# Refining a nanobody against a Clp R domain

## The starting design

The target is a Clp R domain-containing protein from Actinomycetota, and the binder is a 124-residue nanobody. Every structure and effect on binding described here comes from calculation rather than laboratory measurement. Residues are numbered sequentially along each chain, not by an antibody scheme.

Target sequence: MFERFTEGARQVVVLAQDEARKLCHHYIGTEHLLLGLLVEGRGPAAQVLDERGLRAADLRRRILLIVGGEGLDPEALATLGIDLDEVRRATESAFGPGALDSTGRKPPTGHIPFTPRAKKVLELSLREAQRLQHGSIGTGHILLGLIREGKGVAAKVLADVGCDLDGLRDDITRMIEPTTE

Starting nanobody: QVQLVESGGGLVQAGGSLTLSCVASGRLFMLLTMGWFRQAPGKEREFVAAIRGITGNTNYADSVKGRFTISRDDAKNTVYLQMNSLKPEETAVYYCAASESGTVSPLDEDYDYWGQGTQVTVSS

Modelled complex:
Amino acid sequence: MFERFTEGARQVVVLAQDEARKLCHHYIGTEHLLLGLLVEGRGPAAQVLDERGLRAADLRRRILLIVGGEGLDPEALATLGIDLDEVRRATESAFGPGALDSTGRKPPTGHIPFTPRAKKVLELSLREAQRLQHGSIGTGHILLGLIREGKGVAAKVLADVGCDLDGLRDDITRMIEPTTE
Amino acid sequence: QVQLVESGGGLVQAGGSLTLSCVASGRLFMLLTMGWFRQAPGKEREFVAAIRGITGNTNYADSVKGRFTISRDDAKNTVYLQMNSLKPEETAVYYCAASESGTVSPLDEDYDYWGQGTQVTVSS
């Protein structure tokens, strides 16, 4: 069986790298794959997550609480409610454009590597497509892989917002199941 | 668009070793199956080895099993071919190839992107 990532699933991986860069993270973790699913916005994973009220801006904020924003002052984050864009805007408003570049770490350039858990999510996405006898790996399979991995920052964020992971698994499986034999 | 650049070719004596490298451009390297093919003068291009993205599953032509090792470093967007115990008949242009397919295929039509090739010459 040949499993090929769909265009939507490839876009999720691209967007995960962009999200990691936006957060000044030097790695692509499970949390960035989760953000990529939401920001991609068009496939079955985005639809199921959207129906549960999950929004990229809120998850980005929660991710920063868990892993921190590299190069940003913890007191500034606490004062401004942890929205990275809000902190950046407030700091540049007070000190001028580029203030974070002179006092904190810069966003990574070039290729950003995946963490072991993020690689596991993509491996599990393939295994979910195989289990469902699907010939391609879509955004729904990436979401299933995220749920199945179960121990990364993405899983913690989903738990912290009260997301019923069994229900999420069932909903996404139901949405993508009809393409089997 | 993926661009592939091979390096590491050259002249080596029979029984010697050589490592080929291929650097890929683009942000999706981890998802690509990477392969090595070779073409000797007057012969058809033939499969040498492939390695799947994500899982790292490999496939080797029977003629190179046990002597050649394909590996990848996703952090550097690079695939390698370690060639040991080289034989004169392995003199060829070696091509790096990439596929968006999810399996390690020996068929050159399953590969979407190709490098320009690097010459390997094995002298007796």

CDR1 lies across the target's helices, with R27 pairing with target D18 and L28, M30 and L31 making hydrophobic contacts. In CDR2, R52 and I54 meet the helix bearing target L122, E123 and L126. CDR3 reaches the target's N-terminal loop, while framework residues D74 and N77 hydrogen-bond to target H111. This design is the first baseline, and each round mutates the best design so far.

## Round 1: E100Q

E100Q neutralizes a CDR3 glutamate that forms a salt bridge with target R4. The mutation is predicted to be severely damaging, and no reliable pose emerges. Glutamine probably gives up the charge pair without offering anything in exchange.

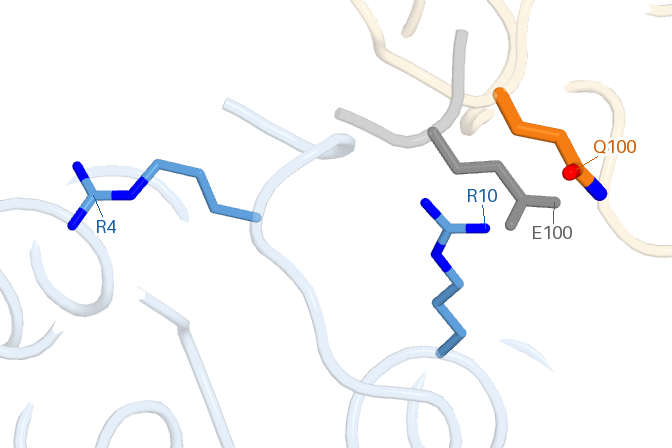
E100Q beside target R4 and R10, with the old side chain gray, the new one orange and target residues blue. Each close-up shows one of several predicted models, with close polar atoms joined by dashes; some don't hold up in repeat predictions, and the text doesn't count them.

## Round 2: I54T

Binder I54 rests against target L122 and E123. Replacing it with threonine underperforms badly in silico, leaving the binding mode uncertain. Threonine keeps the branched shape but is smaller and polar, and likely covers the target leucine poorly.

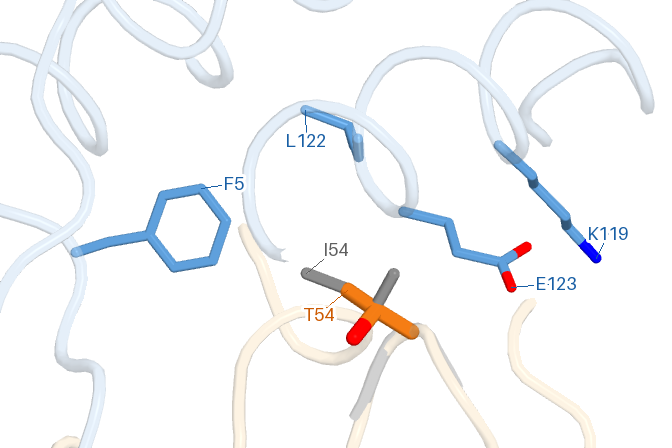
I54T laid onto the baseline pose, with target F5, K119, L122 and E123.

## Round 3: L31V and G102L

L31V shortens a CDR1 leucine that contacts target F5, while G102L enlarges a CDR3 glycine that only grazes target E3. The pair is predicted to be tolerated, with no clear gain, and is not kept.

V31 still touches F5. L102 meets target F5 and L126 and makes a backbone hydrogen bond with E3, and binder E100 gains a salt bridge to target R10. The two mutations may offset each other, but their effects cannot be separated.

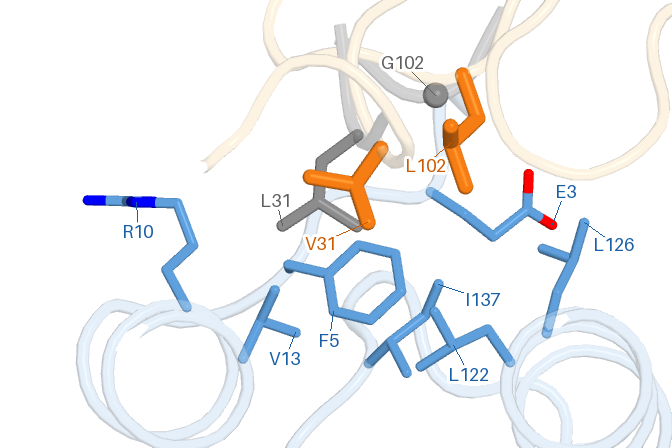
L31V and G102L among target E3, F5, R10, V13, L122, L126 and I137.

## Round 4: E100Y and S101E

E100Y replaces the partner of target R4 with an aromatic residue, and S101E puts an acid where serine brushes target F2 and R4. Together they are predicted to be highly advantageous and become the baseline.

Y100 lies against target R10 and forms a backbone hydrogen bond with F5, while E101 contacts F2. Target R4 finds a new partner in binder D112, and binder R52 pairs with target E123, although the hydrogen bond from N77 to target H111 is lost. A tyrosine ring suits an arginine's long side chain, but this round alone cannot credit either mutation.

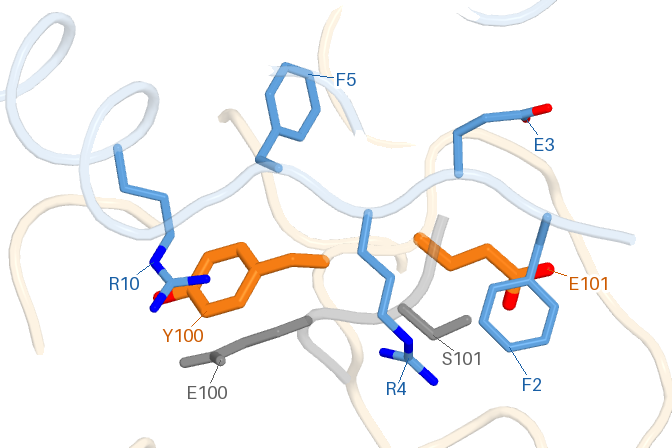
E100Y and S101E with target F2, E3, R4, F5 and R10.

## Round 5: I54V

Binder I54, now touching target F5, K119 and L122, is shortened by one carbon. The variant underperforms the baseline in silico. V54 still reaches F5 and L122, trading K119 for E123 and L126, and the R52 salt bridge disappears. Valine may fill the space less snugly.

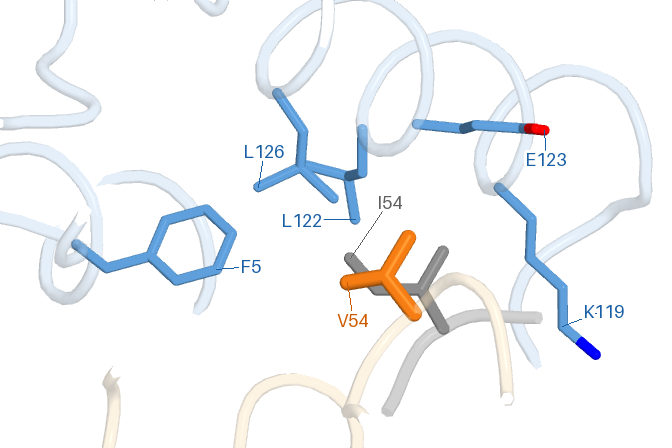
I54V with target F5, K119, L122, E123 and L126.

## Round 6: M30E

In CDR1, M30 sits on target F114 and L122. Glutamate here is predicted to be very damaging, and the complex cannot be modelled with confidence. Burying a carboxylate against these nonpolar residues would probably cost it water without supplying a charged partner.

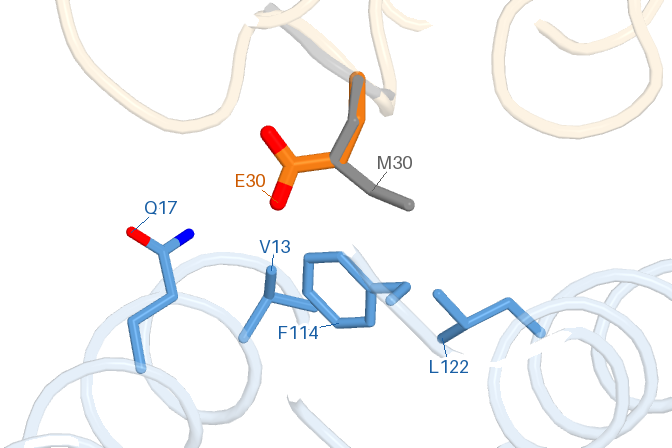
M30E laid onto the baseline pose, with target V13, Q17, F114 and L122.

## Round 7: Y100R

Y100R exchanges the ring lying against target R10, at the position whose backbone bonds to F5, for a positive side chain. In silico it underperforms by a wide margin. R100 forms a salt bridge with target E7 and still contacts R10, but the bond to F5 is gone. That loss and repulsion between the two arginines plausibly outweigh the new pairing.

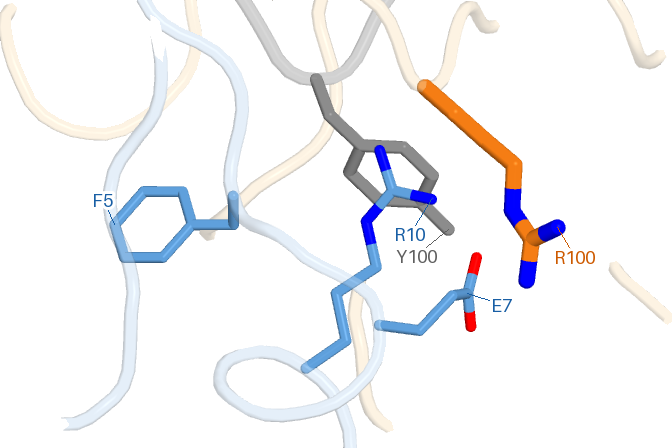
Y100R with target F5, E7 and R10.

## Round 8: R27E

Binder R27 makes a salt bridge with target D18 and a backbone hydrogen bond to Q17. Reversing its charge is predicted to be strongly damaging. E27 still hydrogen-bonds to Q17, but the D18 pairing vanishes, as does the bond between binder Y100 and target F5. The neighboring aspartate appears to call for a positive partner.

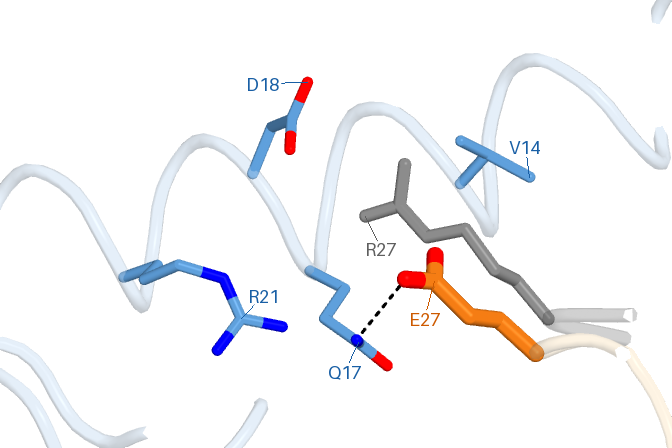
R27E with target V14, Q17, D18 and R21.

## Round 9: L28I

L28I moves the branch point of a CDR1 side chain that contacts target R10, V13 and V14. The variant greatly underperforms in silico. Of the three contacts, I28 keeps only R10. The two residues are isomers, so shape is the likely cause: branching beside the backbone seems to keep isoleucine from settling onto the valines.

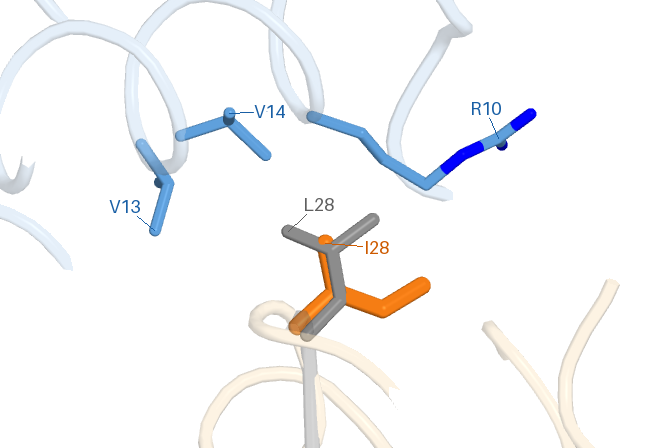
L28I with target R10, V13 and V14.

## Round 10: I54W

I54W puts the largest side chain where isoleucine meets target F5, K119 and L122. The predicted effect is severely damaging, with no trustworthy pose. The indole ring is probably too bulky for this space.

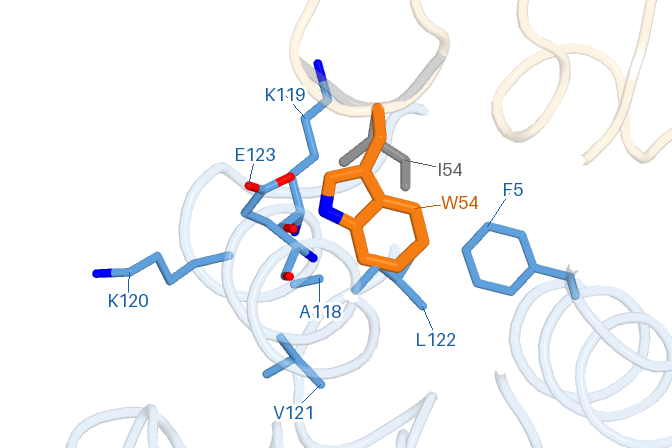
I54W laid onto the baseline pose, with target F5, A118, K119, K120, V121, L122 and E123.

## Round 11: I54E

I54E brings a negative charge to the same contact with target F5, K119 and L122. It underperforms drastically in silico and yields no convincing complex. Although K119 might offer a partner, the nonpolar F5 and L122 and the nearby acidic E123 likely make this a poor setting for glutamate.

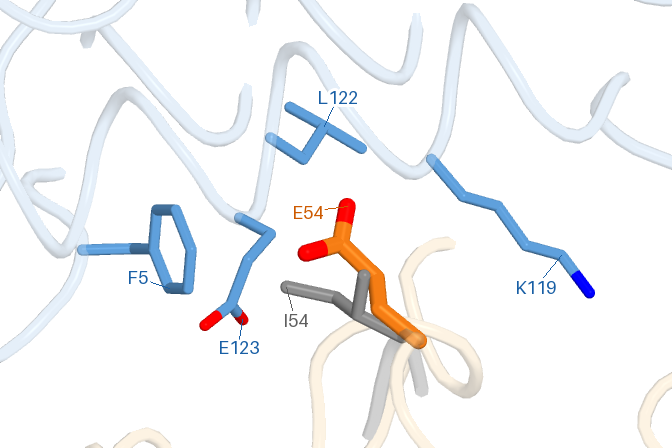
I54E laid onto the baseline pose, with target F5, K119, L122 and E123.

## Round 12: L31F

Binder L31 nestles against target F5, R10 and V13. Enlarging it to phenylalanine is predicted to be highly damaging. F31 touches the same residues, but the nanobody shifts, separating L28 from target V13 and breaking the backbone bond between Y100 and target F5. The ring seems to fit only by displacing its neighbors.

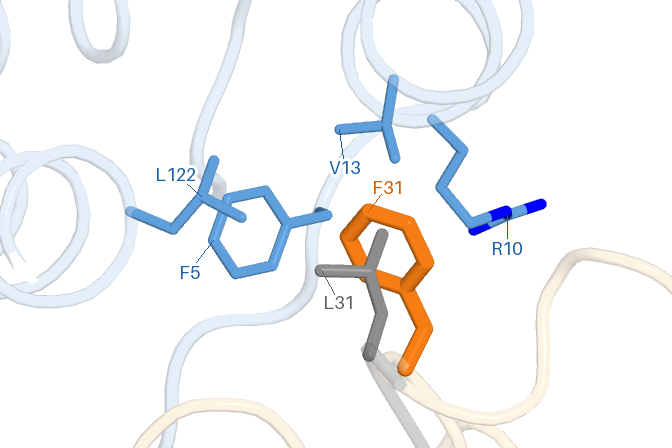
L31F with target F5, R10, V13 and L122.

## Round 13: L28Y

Tyrosine replaces the binder leucine lying on target R10, V13 and V14. This variant underperforms heavily in silico, and its placement is unresolved. Taken with L28I, the result suggests a surface matched to leucine in both size and shape.

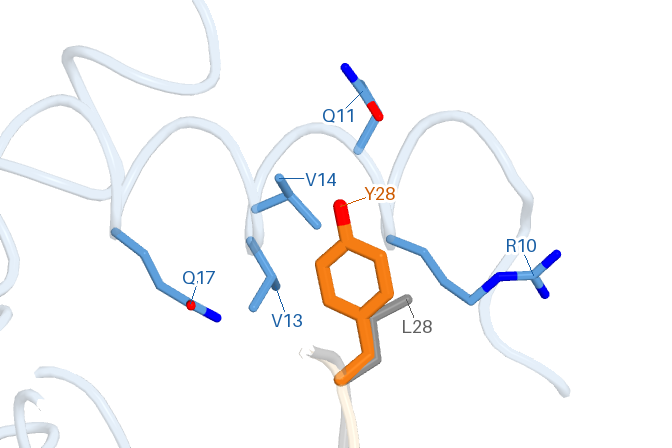
L28Y laid onto the baseline pose, with target R10, Q11, V13, V14 and Q17.

## Round 14: R52S

R52S shortens the CDR2 residue that forms a salt bridge with target E123. The mutation is predicted to be advantageous and joins the baseline. S52 makes no lasting target contact, while binder I54 gains one with target L126. Removing the long arginine may let the loop settle, though the contacts do not fully explain the gain. The loss of this salt bridge is therefore a doubtful explanation for earlier setbacks.

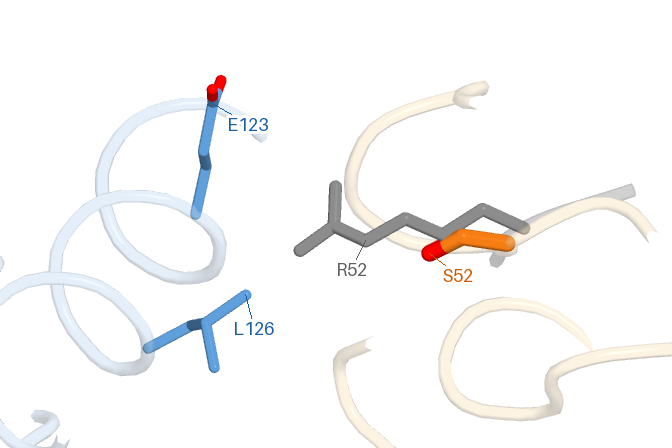
R52S with target E123 and L126.

## Round 15: E101S

E101S restores serine where the binder's glutamate only skims target F2, E3 and R4. The reversion outperforms the baseline in silico and is kept.

S101 contacts F2 and hydrogen-bonds to the E3 backbone. Binder S99, Y100 and T103 gain contacts with target F2, F5 and L126, respectively, while G102 loses a backbone bond to E3. A small, neutral residue probably fits better beside acidic E3, which points to E100Y as the source of the round 4 gain.

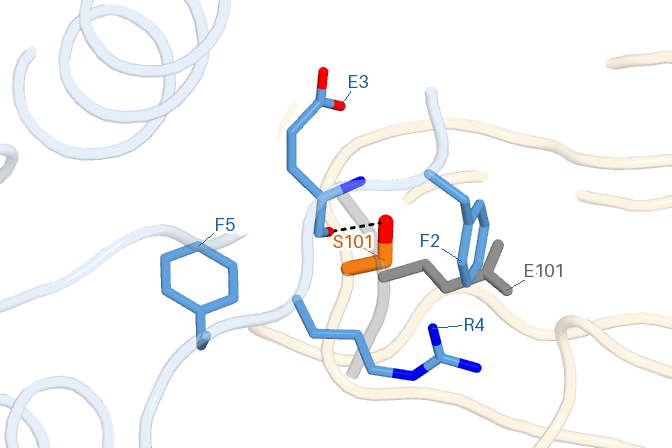
E101S with target F2, E3, R4 and F5.

## The final design: E100Y and R52S

The best design differs from the start only by E100Y and R52S. It far outperforms the start in silico, and its interface is predicted with confidence.

Final nanobody: QVQLVESGGGLVQAGGSLTLSCVASGRLFMLLTMGWFRQAPGKEREFVAAISGITGNTNYADSVKGRFTISRDDAKNTVYLQMNSLKPEETAVYYCAASYSGTVSPLDEDYDYWGQGTQVTVSS

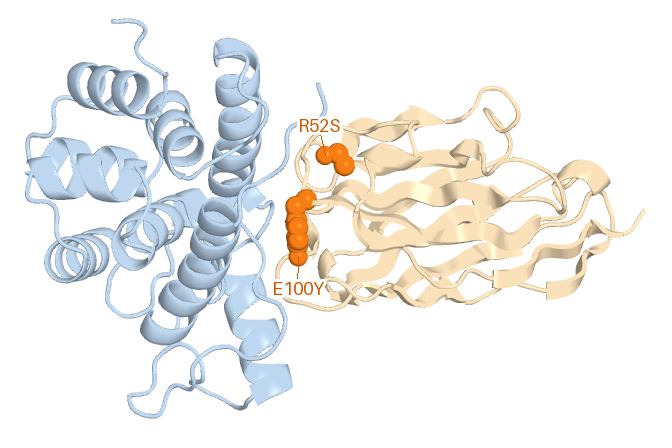
The final complex, with the target pale blue, the binder pale orange and the side chains that differ from the start as orange spheres.

## What this target wants

The predictions favor closely fitted hydrophobic side chains at the center: leucine at binder position 28 over target V13 and V14, methionine at 30 against F114 and L122, leucine at 31 against F5 and V13, and isoleucine at 54 against F5 and L122. They disfavor aromatic rings at 28, 31 and 54, acids at 30 and 54, isoleucine at 28, and valine or threonine at 54.

Around this core, they favor arginine at binder position 27 opposite target D18, and tyrosine at 100 against target R10 and F5, with binder D112 pairing with target R4. Serine is preferred to arginine at 52 and to glutamate at 101. An acid at 27, or glutamine or arginine at 100, is best avoided. A salt bridge alone is no assurance of better predicted binding, since its value appears to depend on the neighboring charges and the fit of the loop that carries it.